# Reading a minibinder's interface with an EF-hand domain-containing protein

The target, an EF-hand domain-containing protein from Macrostomum lignano: MPRALPKKTPHRSCTTRFCHFALELKMEAFKEAWVDIDSEQRGKIETSEFVRYLQTKGHDDVFIDKWRQVFDADDAGEITLETYCDVLDIRPEELQSAKSLLNDVKYVSGDMPMDWQEKVVKVTKDVLAMPNLKLSDLSKQIKIALDRAYGNLWHVMVAYGQFSCYFGFQPGFSYIFKIGKQVFIVFKTPQT

The starting 64-residue binder: QLADAQIRLIQDERGNITRIIVTVGDKREVHDVPDSDDDVTVTITMRDDDGNVVLLLHAVFRRR

Modelled complex:
Amino acid sequence: MPRALPKKTPHRSCTTRFCHFALELKMEAFKEAWVDIDSEQRGKIETSEFVRYLQTKGHDDVFIDKWRQVFDADDAGEITLETYCDVLDIRPEELQSAKSLLNDVKYVSGDMPMDWQEKVVKVTKDVLAMPNLKLSDLSKQIKIALDRAYGNLWHVMVAYGQFSCYFGFQPGFSYIFKIGKQVFIVFKTPQT
Amino acid sequence: QLADAQIRLIQDERGNITRIIVTVGDKREVHDVPDSDDDVTVTITMRDDDGNVVLLLHAVFRRR
């Protein structure tokens, strides 16, 4: 007979319902947090690391204390990957996918937040994977894909070499990164 | 020295890219970005005195 689910939920259904609802609204932020903190993929993080991470992201103490108690209910001082995924109601593969996406991407410069960096890299890698893509069209295909997915006005440069670069951009929408020897300069300007 | 390239975007007061300037040592290329409703693709190859490529740039911009 297959094992029954763990019996940790019946008397906490009201708390569980609230936690799941609130977690759905914060899902992407919590995925990002785990990937950033457990960068060595040890499968666990210290609760103090989680608290410090949320503090650096600008969350207030009420938010931080609530989620610390949710993720470390036993006050063990650590949060395992299993517990984190249970609370979020996700599979561990969803966290590993995000880690794999950026593992060969080197940050160079920019003010783009992590969730947008992931969006841009996803698009970039999808374009790089296209069959029969001409390298001279690479910047154009990335720009077209970004405009289609996220609206205008994206600008894309792909460069090879050692250089500095000076340009103006919409705050929060500048990202320079490397994949191999290719440098990608991706930014937005305000649409008029 | 000659390995250091500089890419500079010239932008109007609204941020529209009007020109791209690329320098490597004493070599300079200037490419105007025309006032157009369409995307503008720019390809720049900068070479040293021996003919070796030291910067290859593929860029796309739109003015509006």

The site spans a target helix bearing Ser136 and Lys143 and a sheet bearing Met157, Phe163 and Phe187. The binder's first strand pairs with the target backbone around Ser164 and Tyr166, and its fifth strand pairs along Val156 to Tyr160. Every residue numbered above 64 here is the target's.

All structures and binding effects come from a computer model, and none is measured. Each candidate is built on the working design, the best so far, and compared with it.

## The paired strands and the tail

Binder Leu57, in the fifth strand, rests on target Met157 and Ala159. How would predicted binding shift with L57P? It would likely weaken sharply, and the model cannot place the candidate reliably. Proline lacks a backbone NH and restricts the chain's angles, so it probably distorts the strand.

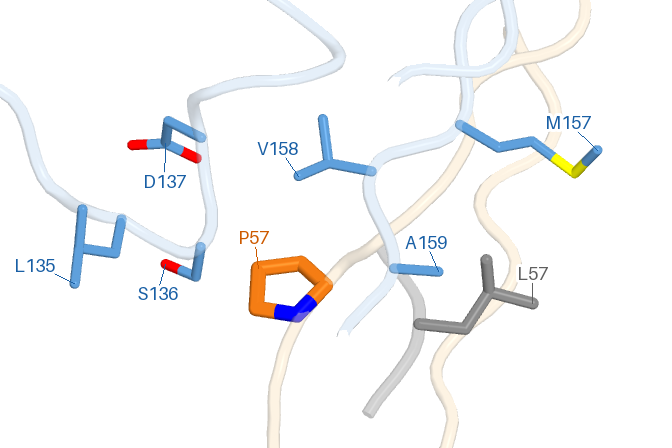
L57P overlaid on the earlier pose near Met157 and Ala159, with the old side chain gray, the new one orange and target residues blue. The close-ups each come from a single predicted structure, whose polar contacts are dashed; the text goes by what most predictions agree on, which may be fewer bonds.

In the first strand, Ile7 touches target Phe163 and Cys165 while its backbone bonds to Ser164 and Tyr166. Is the I7W candidate a poorer predicted binder than the working design? Yes, far poorer, with no dependable pose. Tryptophan may be too bulky for the space isoleucine fills.

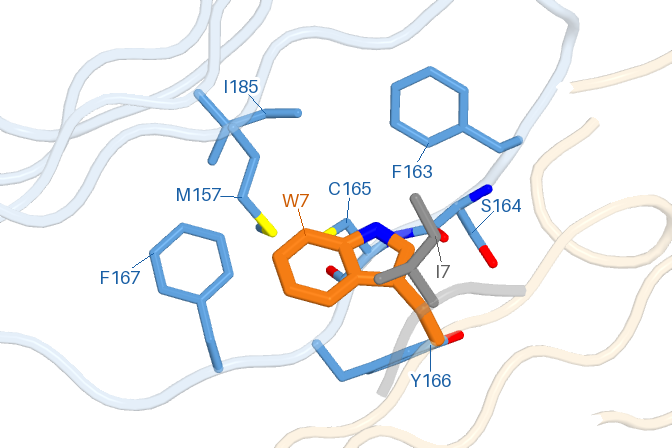
I7W overlaid on the earlier pose near target Phe163 and Cys165.

Binder His58 lies against Ser136 of the target helix and pairs with the Val158 backbone. How does H58K change computed affinity? It probably lowers it greatly, leaving the binding geometry uncertain. A flexible, charged lysine may be a poor substitute for a flat ring here.

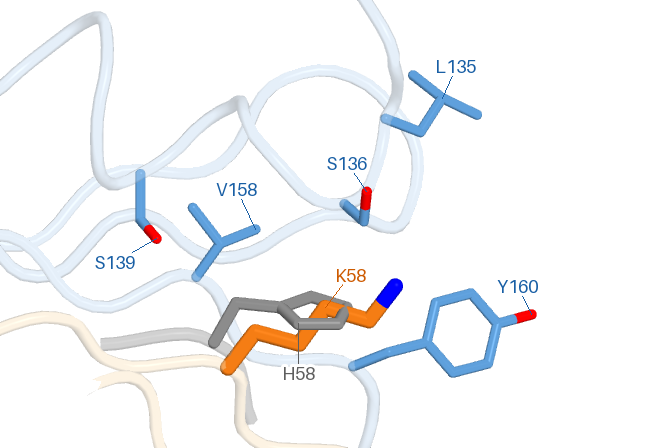
H58K beside target Ser136 and Val158.

Arg64, the binder's terminal residue, has no consistent target contact. Is it correct to say that R64L outperforms the working design in predicted binding? No, it underperforms by a wide margin and finds no convincing placement. The contacts do not explain this.

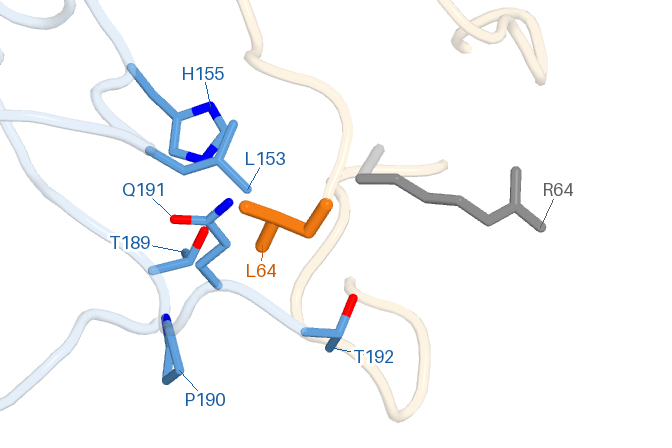
R64L overlaid on the earlier pose near target Leu153 and Pro190.

Val60, in the fifth strand, nestles among target Ser139, Lys140, Lys143 and Val156, and pairs with the Val156 backbone. Could V60L cost the binder some of its modelled grip? Yes, the grip loosens greatly and the pose becomes unreliable. Leucine is longer and less inclined to form strands, so it may fit badly between helix and sheet.

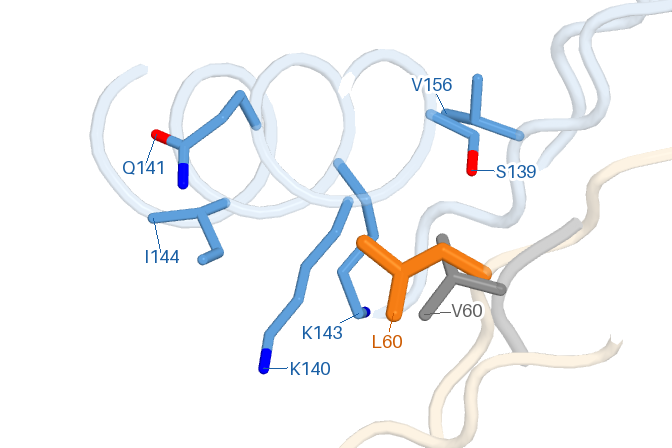
V60L overlaid on the earlier pose among target Ser139, Lys140, Lys143 and Val156.

## The surface around Phe163 and Met157

Binder Gln6 touches target Tyr166, Ile7 touches Phe163 and Cys165, and Leu9 covers Met157, Phe167 and Phe187. Does the Q6Y + I7V + L9I candidate lose predicted affinity? Yes, a great deal, with no trustworthy pose. Reshaping the first strand's hydrophobic face may spoil its fit, though no single change can be blamed.

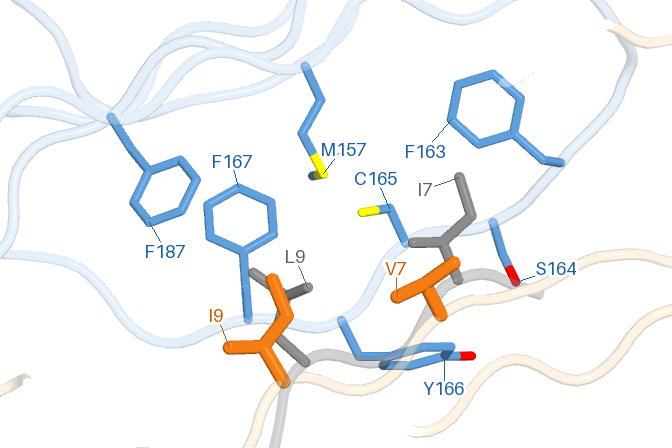
I7V and L9I overlaid on the earlier pose near target Met157, Phe163 and Phe167.

Binder Ala5, Ile7 and Leu55 all touch target Phe163, and Ala5 pairs with the Gln162 and Ser164 backbone. How would predicted binding shift with A5G + I7T + L55W? It would likely weaken severely, and no clear placement emerges. Glycine's flexibility, threonine's polarity or tryptophan's bulk could each disturb this cluster.

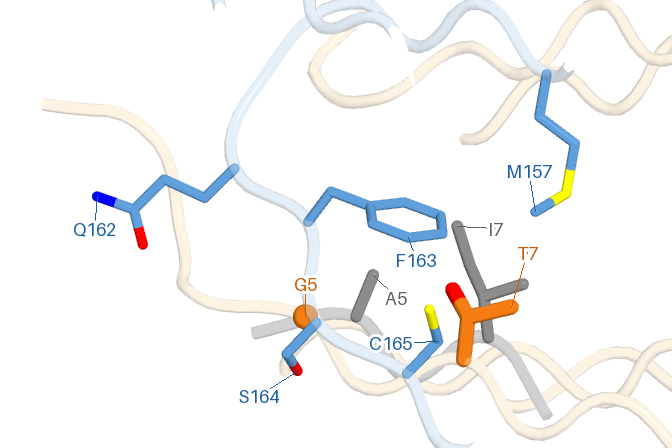
I7T and A5G beside target Gln162, Phe163 and Ser164.

Leu55, in the fifth strand, leans on target Phe163. Is L55T by itself a poorer predicted binder than the working design? Yes, much poorer, and its pose is in doubt. Short, polar threonine probably offers the aromatic ring too little nonpolar surface.

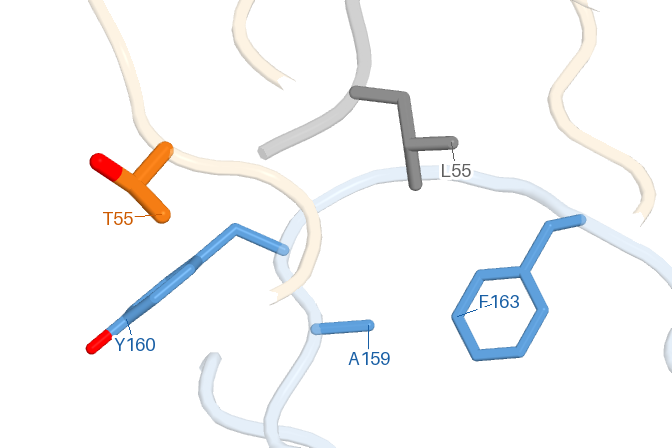
L55T overlaid on the earlier pose near target Ala159, Tyr160 and Phe163.

Farther along that strand, Phe61 covers target His155 and Met157. How does F61L change computed affinity? It probably lowers it steeply, and the model settles on no reliable arrangement. Leucine is still hydrophobic, which suggests that the ring's breadth or flatness matters.

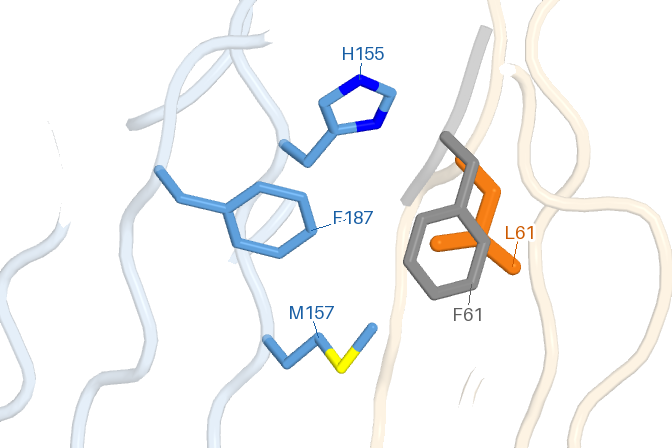
F61L beside target His155, Met157 and Phe187.

## The loops near Lys143 and His155

Asp39, in a binder loop, forms a salt bridge with target Lys143, while Arg64 has no regular partner. Does D39A + R64H outperform the working design in predicted binding? No, it falls far short and cannot be positioned with confidence. Alanine cannot make the salt bridge, but R64L also fares badly, so either change could be responsible.

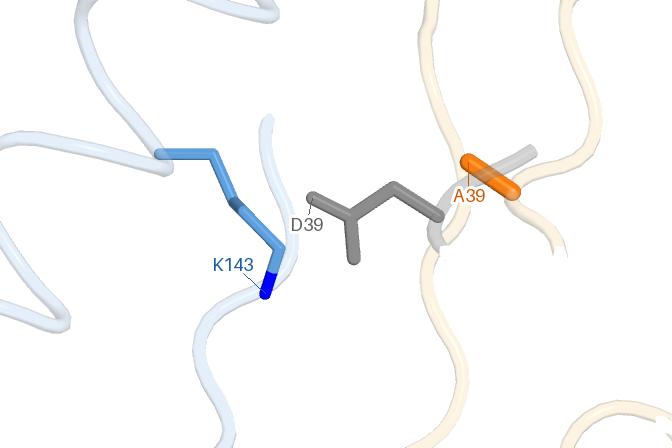
D39A overlaid on the earlier pose near target Lys143.

Binder Leu9 and the loop residue Ile17 share target Phe187, with Leu9 also reaching Met157 and Phe167, and Ile17 reaching His155. Could L9I + I17Y loosen the modelled grip? Yes, drastically, leaving no credible pose. Altered branching at 9 or a large ring at 17 may crowd this patch.

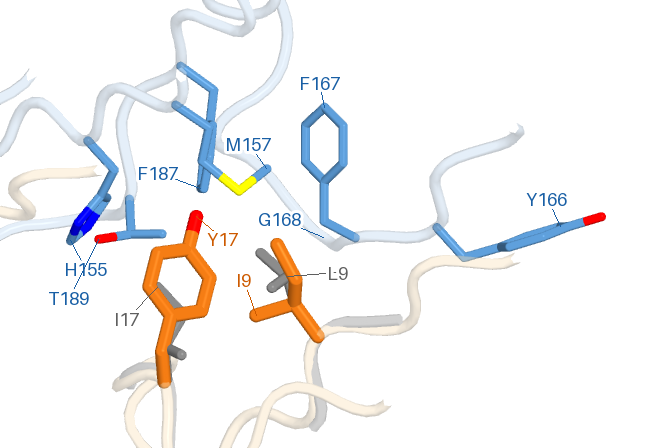
L9I and I17Y overlaid on the earlier pose near target His155, Met157 and Phe187.

Binder Asp39 pairs with target Lys143, Phe61 rests on His155 and Met157, and Arg64 stays largely free. Does D39Y + F61P + R64H lose predicted affinity? Yes, heavily, and its placement is unresolved. It removes a charge pair and puts proline in a strand, both plausible causes that cannot be separated here.

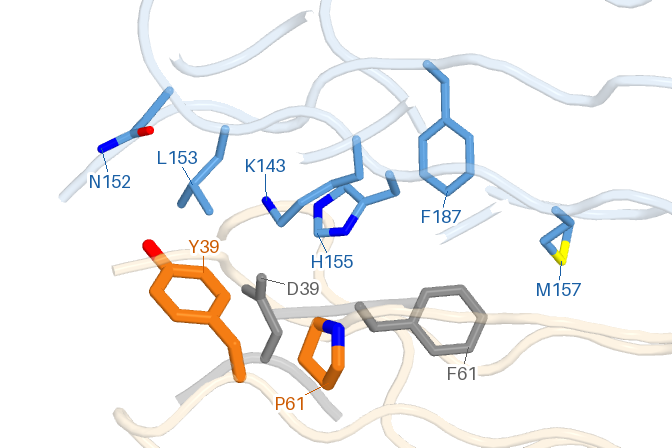
D39Y and F61P overlaid on the earlier pose near target Lys143, His155 and Met157.

## The fifth strand and the surrounding loops

Binder Asp39 meets target Lys143, Leu55 meets Phe163, and His58 meets Ser136. How would predicted binding shift with D39E + L55V + H58F? It would likely weaken, though less than with the earlier candidates, and the pose is again uncertain. A longer acid, a smaller hydrophobic side chain and a new ring arrive together, obscuring the cause. The working design is still the starting sequence.

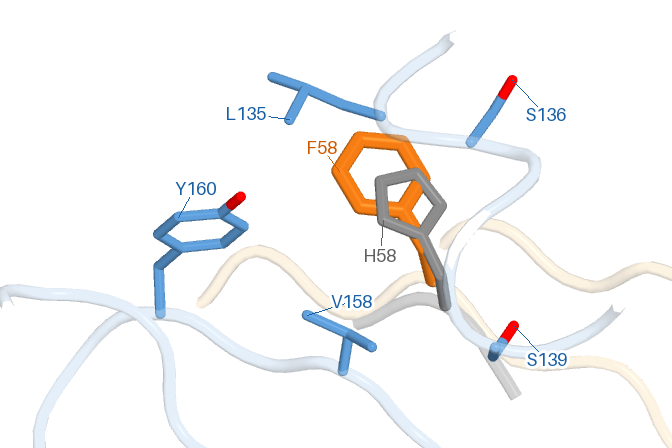
H58F, one of this candidate's changes, beside target Leu135, Ser136 and Tyr160.

His58 sits by target Ser136 with its backbone bonded to Val158. Is H58F alone a poorer predicted binder than the working design? No, it is a better one, and it becomes the working design.

Phe58 keeps those contacts, adds target Leu135 and makes a hydrogen bond involving backbone with Ser139. Binder Arg64 now touches Leu153 and bonds to the Pro190 backbone. A nonpolar ring seems to suit this spot beside the helix better than histidine or lysine. The previous candidate's loss therefore probably comes from D39E, L55V or both.

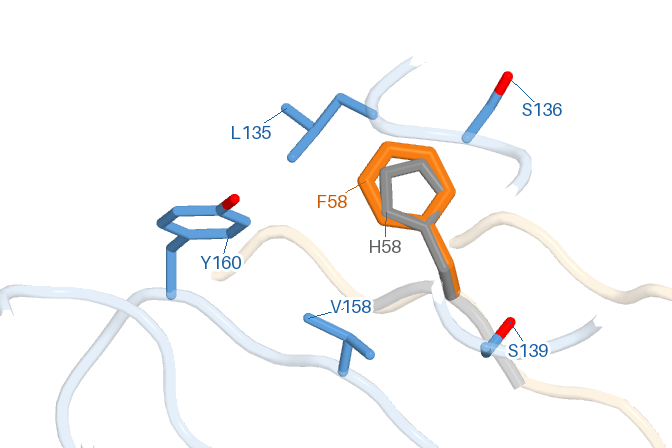
H58F beside target Leu135, Ser136, Ser139 and Val158.

Binder Leu55 touches target Phe163, while the loop residue Arg62 only grazes Lys143, Leu153 and His155. How does L55F + R62E change computed affinity? It probably raises it greatly, and both changes join the working design.

Phe55 spreads across target Ala159, Gly161 and Phe163, and Phe58 now reaches Tyr160. Glu62 forms a salt bridge with Lys143, rests on Leu153 and makes hydrogen bonds involving backbone with Leu153 and His155. Broader packing and an acid facing lysine could both help, despite the like charge of nearby target Asp147. Neither change is tested alone, so their shares are unknown.

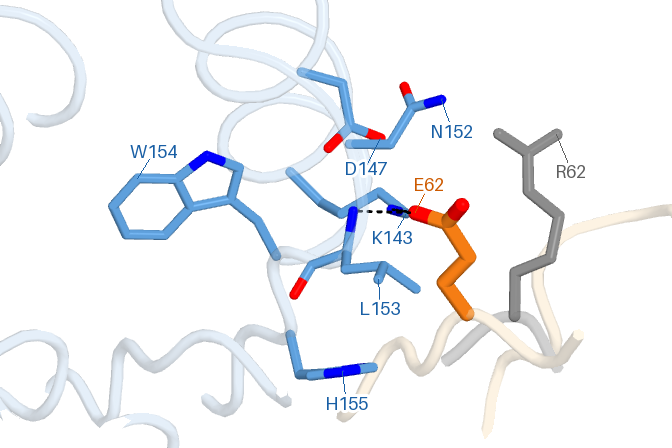
R62E among target Lys143, Asp147, Leu153 and His155.

From its loop, binder Ile17 rests on target His155 and Phe187. Does I17A outperform the working design in predicted binding? No, it underperforms badly and is set aside. Ala17 keeps no lasting target contact, and binder Leu9 loses Met157. Isoleucine probably both fills this patch and supports the packing next to it.

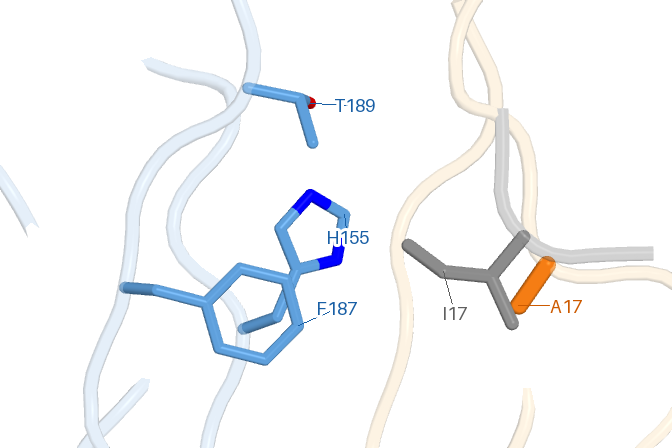
I17A beside target His155 and Phe187.

Binder Ala3, in a loop, has no stable target contact, Gln6 now only brushes Ser164, and Leu56 lies against Tyr160 and pairs with its backbone. Could A3P + Q6K + L56E cost the binder some of its modelled grip? No, the grip tightens, and all three changes are kept.

Pro3, Lys6 and Glu56 repeat the contact patterns of the residues they replace. Elsewhere, Glu62 gains target Asn152 and Phe58 loses Leu135. These small shifts do not explain the gain or single out any one change.

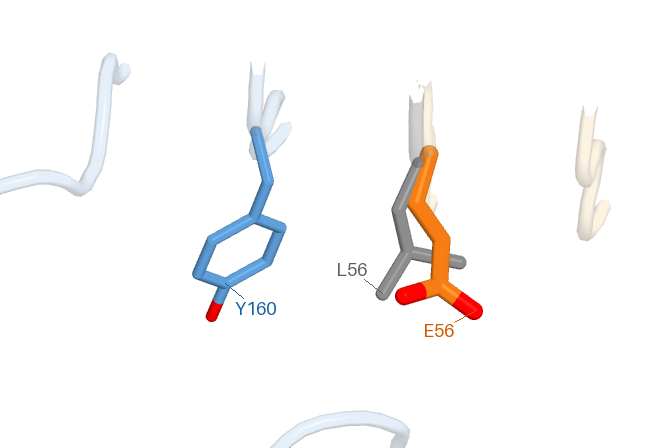
L56E beside target Tyr160.

## What this target wants

The best design overall carries A3P + Q6K + L55F + L56E + H58F + R62E. It is predicted to bind far better than the start, with a confidently modelled interface.

Its sequence: QLPDAKIRLIQDERGNITRIIVTVGDKREVHDVPDSDDDVTVTITMRDDDGNVVFELFAVFERR

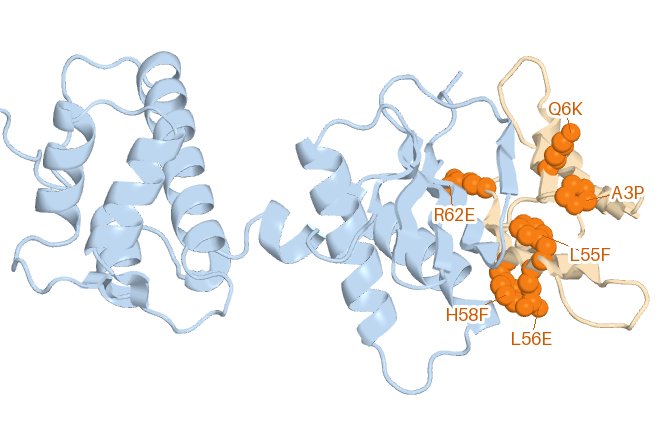
The whole final complex, with the target pale blue, the binder pale orange and side chains that differ from the start as orange spheres.

The predictions favor a binder that pairs with the target backbone through positions 5, 7 and 9 on one strand and 56, 58 and 60 on another. They favor closely fitted hydrophobic side chains: Ile7 against target Phe163, Leu9 and Ile17 around Phe187, Leu57 and Phe61 over Met157, and compact Val60 against the helix.

Phenylalanine at binder position 58, near target Ser136 and Tyr160, is the one improvement shown in isolation. Phe55 beside target Phe163 and Glu62 facing Lys143 are favored as a pair, with Asp39 retained as another partner for that lysine. Positions 3, 6 and 56 accept proline, lysine and glutamate together.

The predictions argue against proline in the fifth strand, tryptophan at 7, threonine at 55, lysine at 58 and alanine at 17. Even modest swaps to leucine at 60 or 61 fare badly, and replacing Arg64 is a risk despite its lack of steady contacts at the start.